# Side-chain substitutions in a nanobody against a Bacteroidota nucleotidyl transferase domain

The target was a polymerase nucleotidyl transferase domain-containing protein from Bacteroidota.

Target sequence: MKLNKPQIIDKIIKFFQKDGRIAKAWIFGSFARGDYNNYSDIDLMVKYNNPEKVSLFDFAEIAYLLEQKIKIKVDLVEEGYIKPFAWETAKNDIKLIYG

Starting nanobody, numbered sequentially along the chain: QVQLVESGGGSVQAGGSLRLSCAASGNTSNIFLRGWFRQAPGKEREGVAALIVPFGATYYADSVKGRFTVSLDNAKNTVYLQMNSLKPEDTALYYCAAGEVIDEDEDGDPELEDYWGQGTQVTVSA

A model of the two together, with the target as the first chain:
Amino acid sequence: MKLNKPQIIDKIIKFFQKDGRIAKAWIFGSFARGDYNNYSDIDLMVKYNNPEKVSLFDFAEIAYLLEQKIKIKVDLVEEGYIKPFAWETAKNDIKLIYG
Amino acid sequence: QVQLVESGGGSVQAGGSLRLSCAASGNTSNIFLRGWFRQAPGKEREGVAALIVPFGATYYADSVKGRFTVSLDNAKNTVYLQMNSLKPEDTALYYCAAGEVIDEDEDGDPELEDYWGQGTQVTVSA
Repeated sequence: MKLNKPQIIDKIIKFFQKDGRIAKAWIFGSFARGDYNNYSDIDLMVKYNNPEKVSLFDFAEIAYLLEQKIKIKVDLVEEGYIKPFAWETAKNDIKLIYG
Repeated sequence: QVQLVESGGGSVQAGGSLRLSCAASGNTSNIFLRGWFRQAPGKEREGVAALIVPFGATYYADSVKGRFTVSLDNAKNTVYLQMNSLKPEDTALYYCAAGEVIDEDEDGDPELEDYWGQGTQVTVSA
């Protein structure tokens, strides 16, 4: 069974809207390209509204609560913190979904 | 109501190890997040380690990765922070913290509450 990409993106957008900590979000990787399966993680890059006020607990909360809402594991990374070797792939498929 | 009590702080020389404990009491059935913060003199409080209770996922500050390990003993309702290869820069007041889902709104979105311990001092001498 293939995951419903538009429905999942809508859930992500609604979660970020209500949560309030995220200014912008992008998908990348297999989910962005459309070659994901039922076991794929969702790669998300985020920009925070107030990055100076974001703690490790805020990060963990967002990741956990989002995973509970969409029922899919989320690989969450802050803008500018994607490692260079991972960025070589991500730069070709990244897509803004929020903000 | 959840109460958190830290223990295990102390003084150690650089290169040494300490293990902090955070015992939780009260109704902890809805605690989904446990972890540790620290605050050094003259600095803002920073997150050190976090653990997602249901799945065991862990997160660490870059400054402590590879040196610190957070773990949970469910039977004792206690979270540990194992601190190895300690540096003078690790000197701080260490707080444990917990996040609880206390309710859901009409859309099924969770409402959260945070709990904090009183802190335990860690001092690392050169």

All structures and binding effects were predicted by computation, and none was measured experimentally.

## 1. G35R, A50D and G99R

Binder G35 (CDR1) and G99 (CDR3) grazed target F57, while A50 (CDR2) rested against target L56 and F57. The substitutions were predicted to hurt binding severely, and the parent was kept. No reliable pose emerged, although placing so much charge beside hydrophobic side chains was a plausible cause.

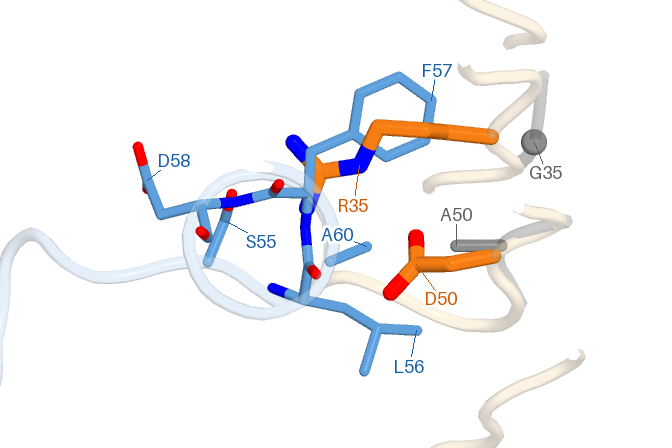
A50D and G35R overlaid on the parent's pose near target L56, F57 and D58, with old side chains gray, new ones orange and target residues blue. In every panel, a dashed line is a polar contact in that particular model; the description keeps to bonds found in a majority of the models.

## 2. Y59F and D114S

Binder Y59 (CDR2) lay against target L56, F59 and A60, and D114 (CDR3) sat near the like-charged target E61. The pair appeared to weaken predicted binding and was dropped. The phenylalanine kept the tyrosine's partners, S114 made no lasting contact, and binder I52 lost target A60. Removing a likely repulsion was evidently not enough.

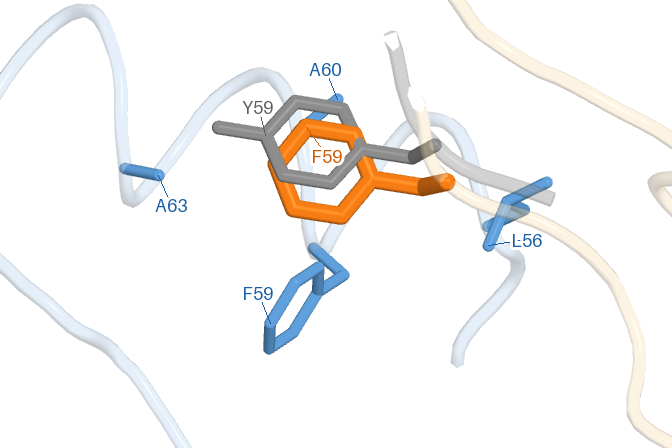
Y59F beside target L56, F59, A60 and A63.

## 3. F32L and L33W

In CDR1, F32 contacted target E61 and Y64, and L33 contacted target F57, A60 and E61. The predicted result was a large setback, so the parent stayed. The complex could not be placed with confidence; lost aromatic packing at 32 or crowding at 33 may have contributed.

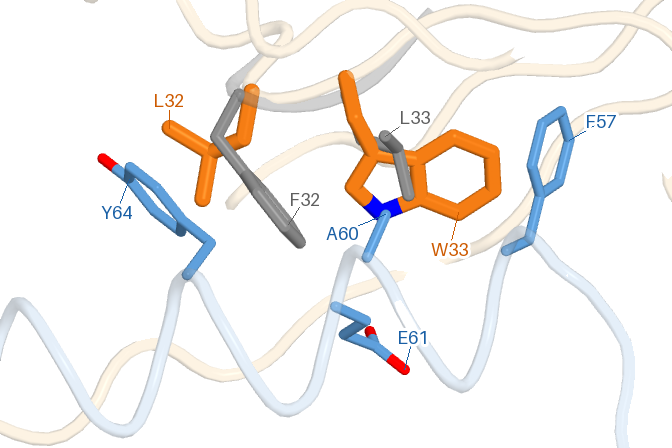
F32L and L33W among target F57, A60, E61 and Y64.

## 4. F55S, Y59L and L112S

Binder F55 (CDR2) met target Y64, Y59 met target L56, F59 and A60, and L112 (CDR3) met target L65. With these substitutions, predicted affinity rose, and the design became the parent.

Binder S55 had no steady partner, L59 kept target F59 and A60, and S112 still reached target L65. Binder V101 gained target Y64 and P110 gained Q68 and K69, while A50 lost L56 and F57 and I52 lost Y64. Smaller side chains may have let the loops resettle, but no single substitution could be credited.

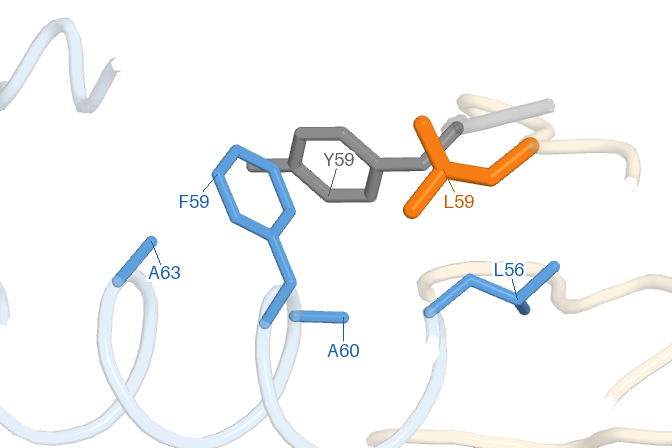
Y59L beside target L56, F59, A60 and A63.

## 5. L33Y and P110I

Binder L33 touched target F57, A60 and E61, while P110 (CDR3) lay along target L65, Q68 and K69. Predicted association was strongly disfavored relative to the parent, which was retained. No dependable pose was found. A ring at 33 may again have been too bulky, or losing proline may have loosened CDR3.

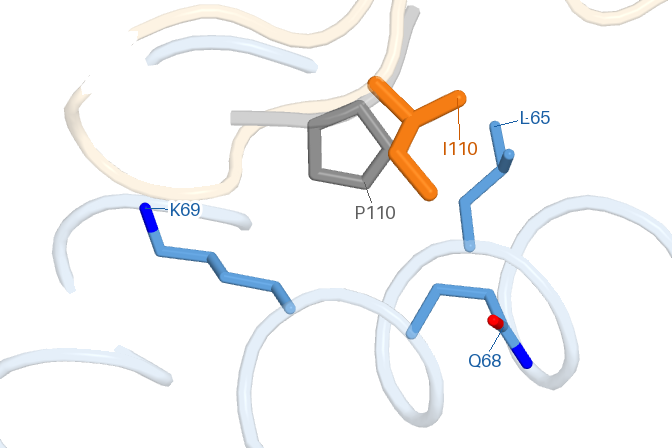
P110I near target L65, Q68 and K69.

## 6. L59Y and G99R

Binder L59 contacted target F59 and A60, and G99 only brushed target F57. The change was predicted to help binding, and both substitutions were carried forward.

The restored tyrosine kept the leucine's partners. Binder R99 lay against target F57 and formed salt bridges with D58 and E61, despite the nearby positive R21. Binder A50 and I52 recovered the contacts lost in design 4, while the new ones of V101 and P110 lapsed.

Arginine probably suited this spot because its hydrocarbon stem could cover a ring while its charged tip reached the acids. If so, the result of design 1 owed more to G35R or A50D.

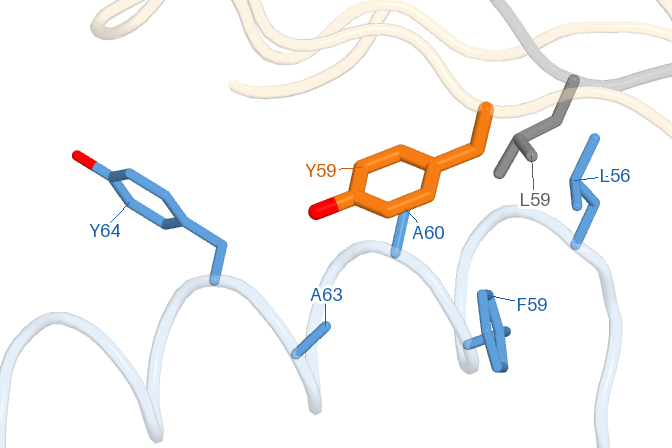
L59Y beside target L56, F59, A60 and Y64.

## 7. A50Y and D107V

Binder A50 sat against target L56 and F57, and D107 (CDR3) formed a salt bridge with target K18. In the model, the pair hurt binding badly and was not kept. Y50 added target A60 and binder F37 gained L56, but V107 had no stable partner. Binder I52 and Y59 lost target A60, and P110 lost L65. The large ring seemed to displace its neighbors, while valine could not pair with lysine.

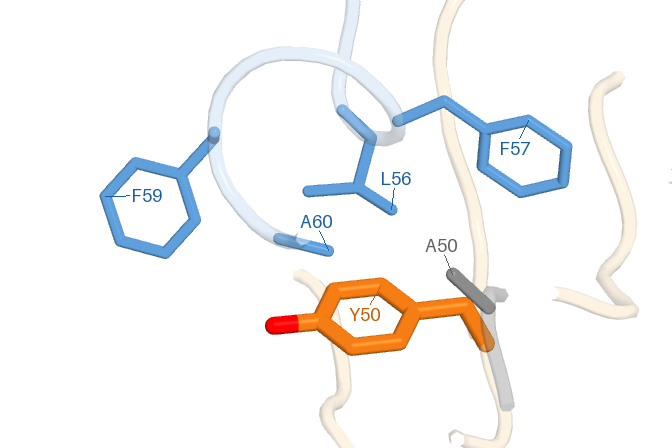
A50Y against target L56, F57 and A60.

## 8. L33M and A98I

Binder L33 contacted target F57 and E61, and A98 (CDR3) skimmed target F57. The prediction was an improvement, making this design the parent. M33 and I98 kept the same partners, so the contacts did not explain the gain. Flexible methionine may have fitted more closely, or isoleucine may have steadied the loop's base.

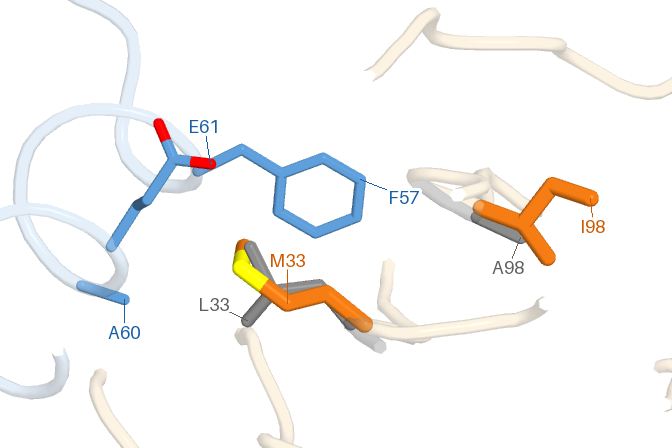
L33M and A98I near target F57, A60 and E61.

## 9. S55T, R99Y and S112V

Binder S55 and S112 lightly touched target Y64 and E61, respectively; R99 covered target F57 and bridged to D58 and E61. Expected affinity fell with these substitutions, and the parent stood. Y99 touched target F57 and E61 without salt bridges, a likely cost. T55 made no steady contact, and V112 grazed target E61 and L65. Binder M33 gained target A60, but I52 lost it and A50 lost L56.

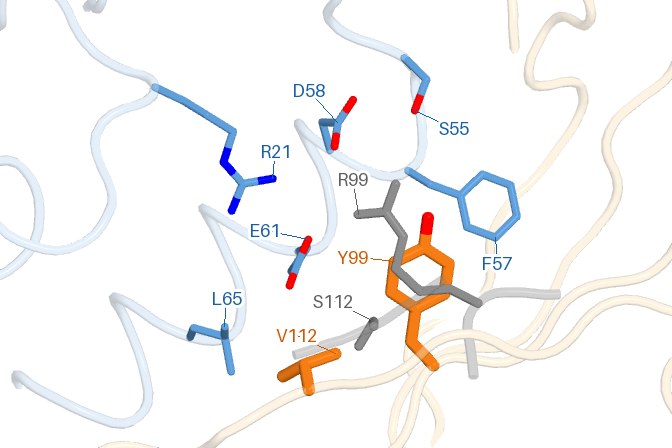
R99Y and S112V near target F57, D58, E61 and L65.

## 10. A50M, D109E and S112E

Binder A50 contacted target L56 and F57, D109 (CDR3) paired with target K18 and K69, and S112 brushed target E61. The computed association was far less favorable than the parent's, and the design was set aside.

M50 added target A60, and binder D114 and W116 lay against F57. However, E109 found no lasting partner, E112 approached the like-charged target E61, and binder D105 and D107 lost target K18. Keeping the charge at 109 did not preserve its pairing, suggesting that side-chain length mattered too.

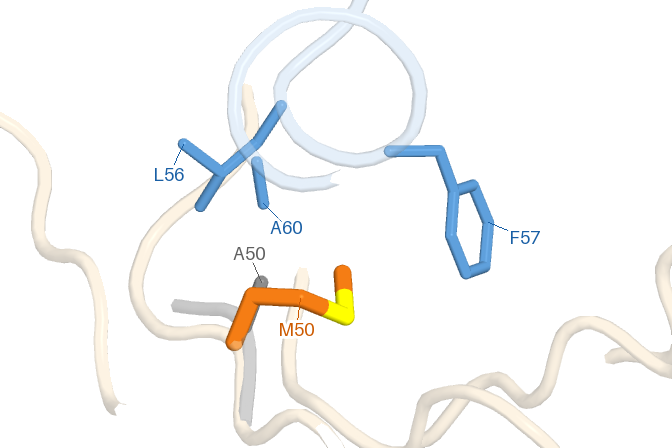
A50M against target L56, F57 and A60.

## 11. Y59D and D105M

Binder Y59 covered target F59, A60 and A63, and D105 (CDR3) paired with target K18. The change was predicted to hurt binding and was discarded. D59 touched target L56 and F59, probably a poor setting for a carboxylate. M105 had no steady partner, and binder D107 and D109 lost their salt bridges too, as though the aspartates worked as a unit.

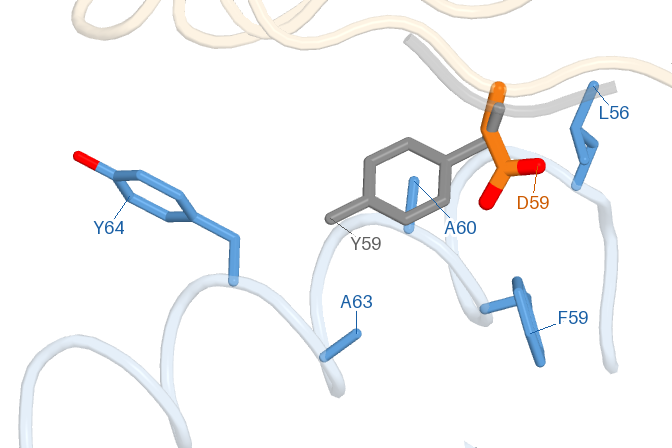
Y59D beside target L56, F59, A60 and A63.

## 12. F32V and D114W

Binder F32 lay against target E61 and Y64, while D114 grazed target F57. Predicted binding looked much weaker, so the parent remained. Without a trustworthy pose, the effects of shrinking one side chain and enlarging the other could not be separated.

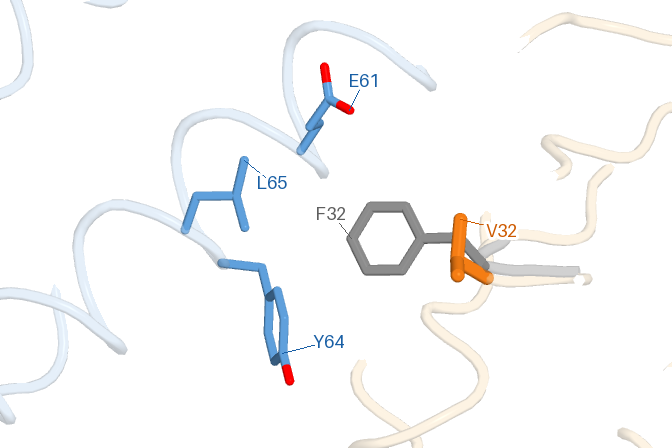
F32V overlaid on the parent's pose near target E61, Y64 and L65.

## 13. I98A, R99Y and P110R

Binder I98 skimmed target F57, R99 engaged target F57, D58 and E61, and P110 rested on target L65. The computed outcome was a major setback, and none was retained.

A98 lost steady contact, Y99 touched target F57 and E61 without salt bridges, and R110 only grazed target L65 and Q68. Binder A50, I52 and A97 lost target L56, A60 and F57, respectively. New hydrogen bonds, from binder D107 to target K69 through the backbone and from binder S112 to target E61, apparently could not compensate.

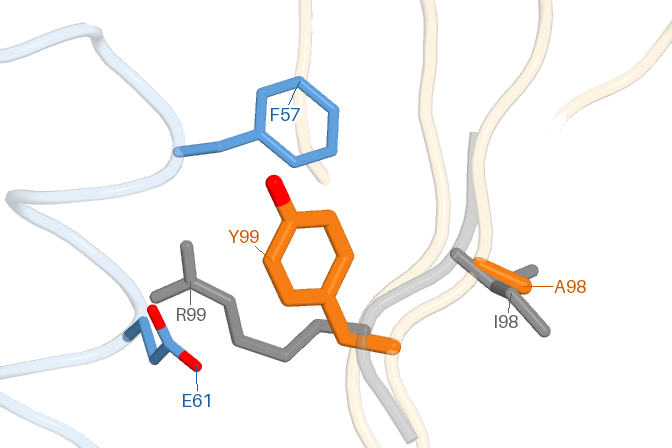
R99Y and I98A near target F57 and E61, with the parent overlaid on the new pose.

## 14. D107T and D114Y

Binder D107 paired with target K18, and D114 lightly touched target F57. With both replaced, predicted affinity fell sharply, and the parent was kept. Y114 lay against target F57 and hydrogen-bonded to target S55. T107 merely brushed target K18 and D19, however, and binder D105 and D109 lost their salt bridges, which probably outweighed the tyrosine's gains.

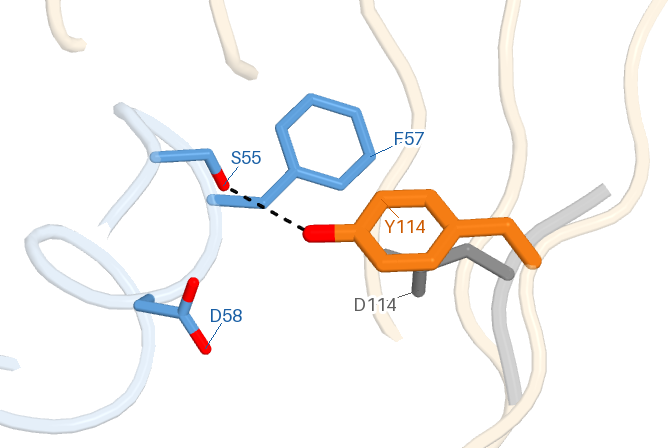
D114Y beside target S55, F57 and D58.

## 15. R34K and I98P

Binder R34 (CDR1) and I98 each made marginal contact with target F57. Modelled association was heavily disfavored, leaving the parent in place. K34 still grazed target F57 but P98 did not, while binder A50 lost target L56 and D107 lost K18. Proline, which lacks a backbone amide hydrogen, may have distorted the strand entering CDR3.

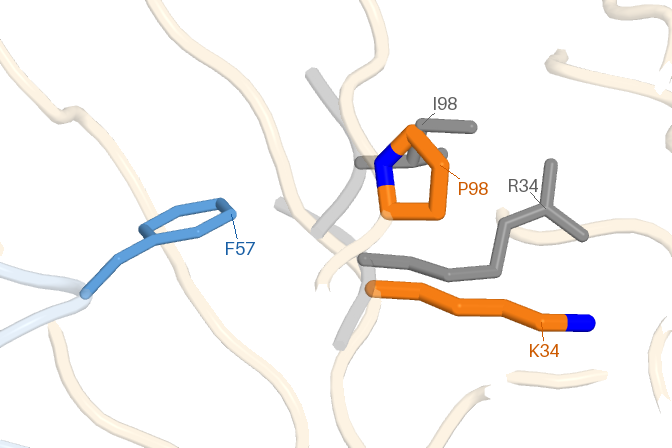
R34K and I98P near target F57.

## 16. F32K and A97I

Binder F32 contacted target E61 and Y64, and A97 (CDR3) contacted target F57. The change was predicted to weaken binding and was not adopted. K32 kept target Y64 but formed no salt bridge with E61, and I97 kept F57. Binder M33 gained target A60, and S112 hydrogen-bonded to E61. Binder D105 and D107 lost target K18 and D109 lost K69, perhaps through a shift in the pose.

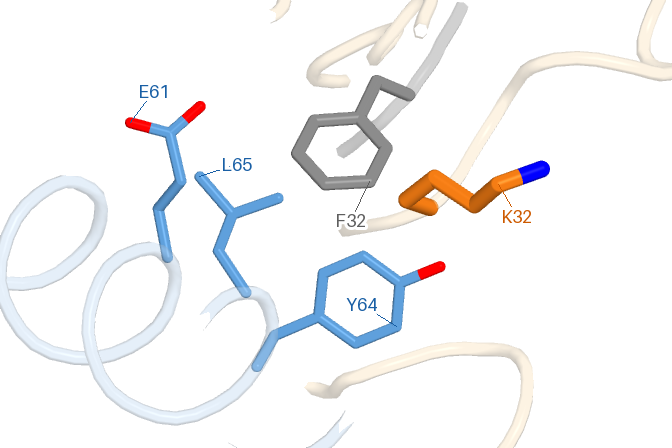
F32K near target E61, Y64 and L65.

## 17. G35L, S55E and D105E

Binder G35 and S55 brushed target F57 and Y64, respectively, and D105 paired with target K18. These substitutions appeared very damaging to predicted binding, and the parent stayed. No credible pose resulted. As in design 1, position 35 may have lacked room for a side chain.

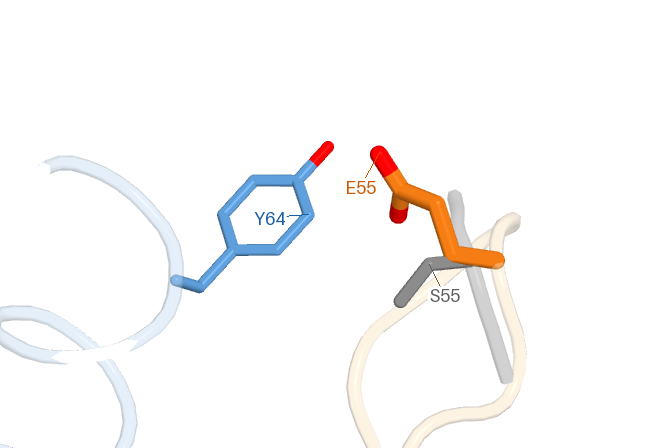
S55E overlaid on the parent's pose beside target Y64.

## 18. G35D, A50S and I52L

Binder G35 grazed target F57, A50 met target L56 and F57, and I52 (CDR2) met target A60 and Y64. The prediction was a severe setback, and the design was dropped. The pose was again uncertain. Filling position 35, or adding polar groups beside target F57, could have been responsible.

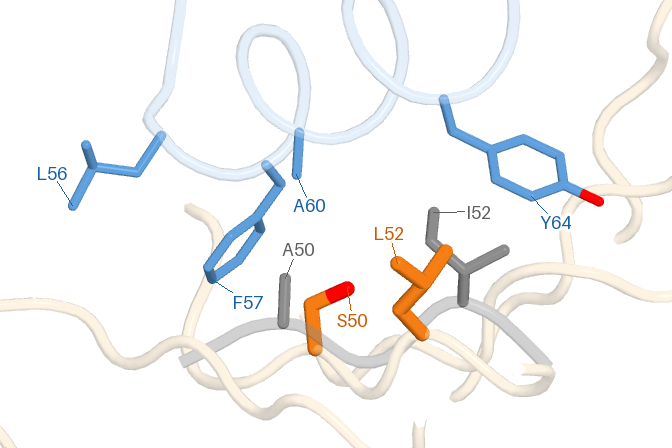
A50S and I52L near target L56, F57, A60 and Y64.

## 19. F32L and R99L

Binder F32 touched target E61 and Y64, while R99 covered target F57 and paired with D58 and E61. Predicted affinity dropped steeply, so the parent was retained. L32 kept only target Y64, and binder M33 gained A60. L99 touched target F57 and E61 but, like tyrosine, offered no charge, suggesting that packing alone could not replace arginine.

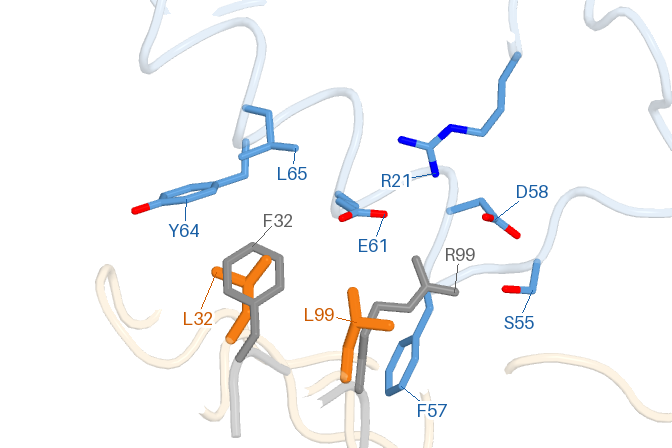
R99L and F32L among target F57, D58, E61 and Y64.

## What the predictions favored

Design 8 was the best overall, with a confidently modelled interface and much better predicted binding than the starting nanobody. It carried L33M, F55S, A98I, G99R and L112S.

Final sequence: QVQLVESGGGSVQAGGSLRLSCAASGNTSNIFMRGWFRQAPGKEREGVAALIVPSGATYYADSVKGRFTVSLDNAKNTVYLQMNSLKPEDTALYYCAIREVIDEDEDGDPESEDYWGQGTQVTVSA

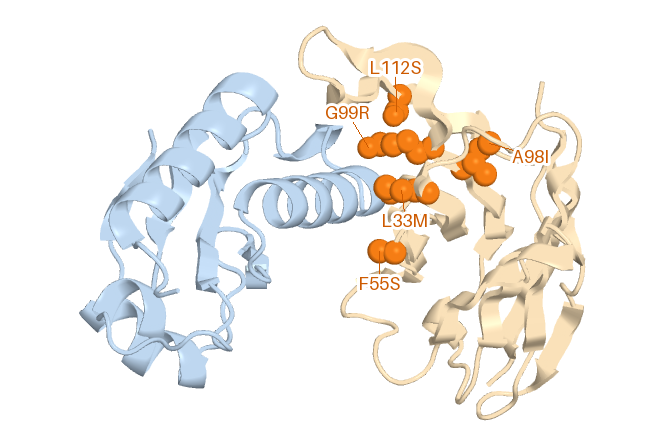
The final complex, with the target pale blue, the binder pale orange and side chains that differ from the start as orange spheres.

Because substitutions always came in groups, preferences at individual positions remained inferences.

The predictions favored a close nonpolar fit around the target's helical L56–L65 stretch. Binder M33, framework F37, A50 and A97 surrounded target F57. Binder F32 and I52 met target Y64, Y59 covered target F59, A60 and A63, and P110 rested on target L65. The best combination had an aromatic ring at 32, a flexible aliphatic chain at 33, glycine at 35 and alanine at 50, with serine sufficient at 55 and 112.

They also favored complementary charges in CDR3: arginine at 99 for target D58 and E61, and aspartates at 105, 107 and 109 for target K18, with D109 also reaching K69.

The changes to avoid, on these predictions, were rings at 33, any side chain at 35, larger or polar residues at 50, proline at 98, and replacement of F32, R99, P110 or those aspartates, even by glutamate. Designs that gained packing while giving up salt bridges consistently fared worse.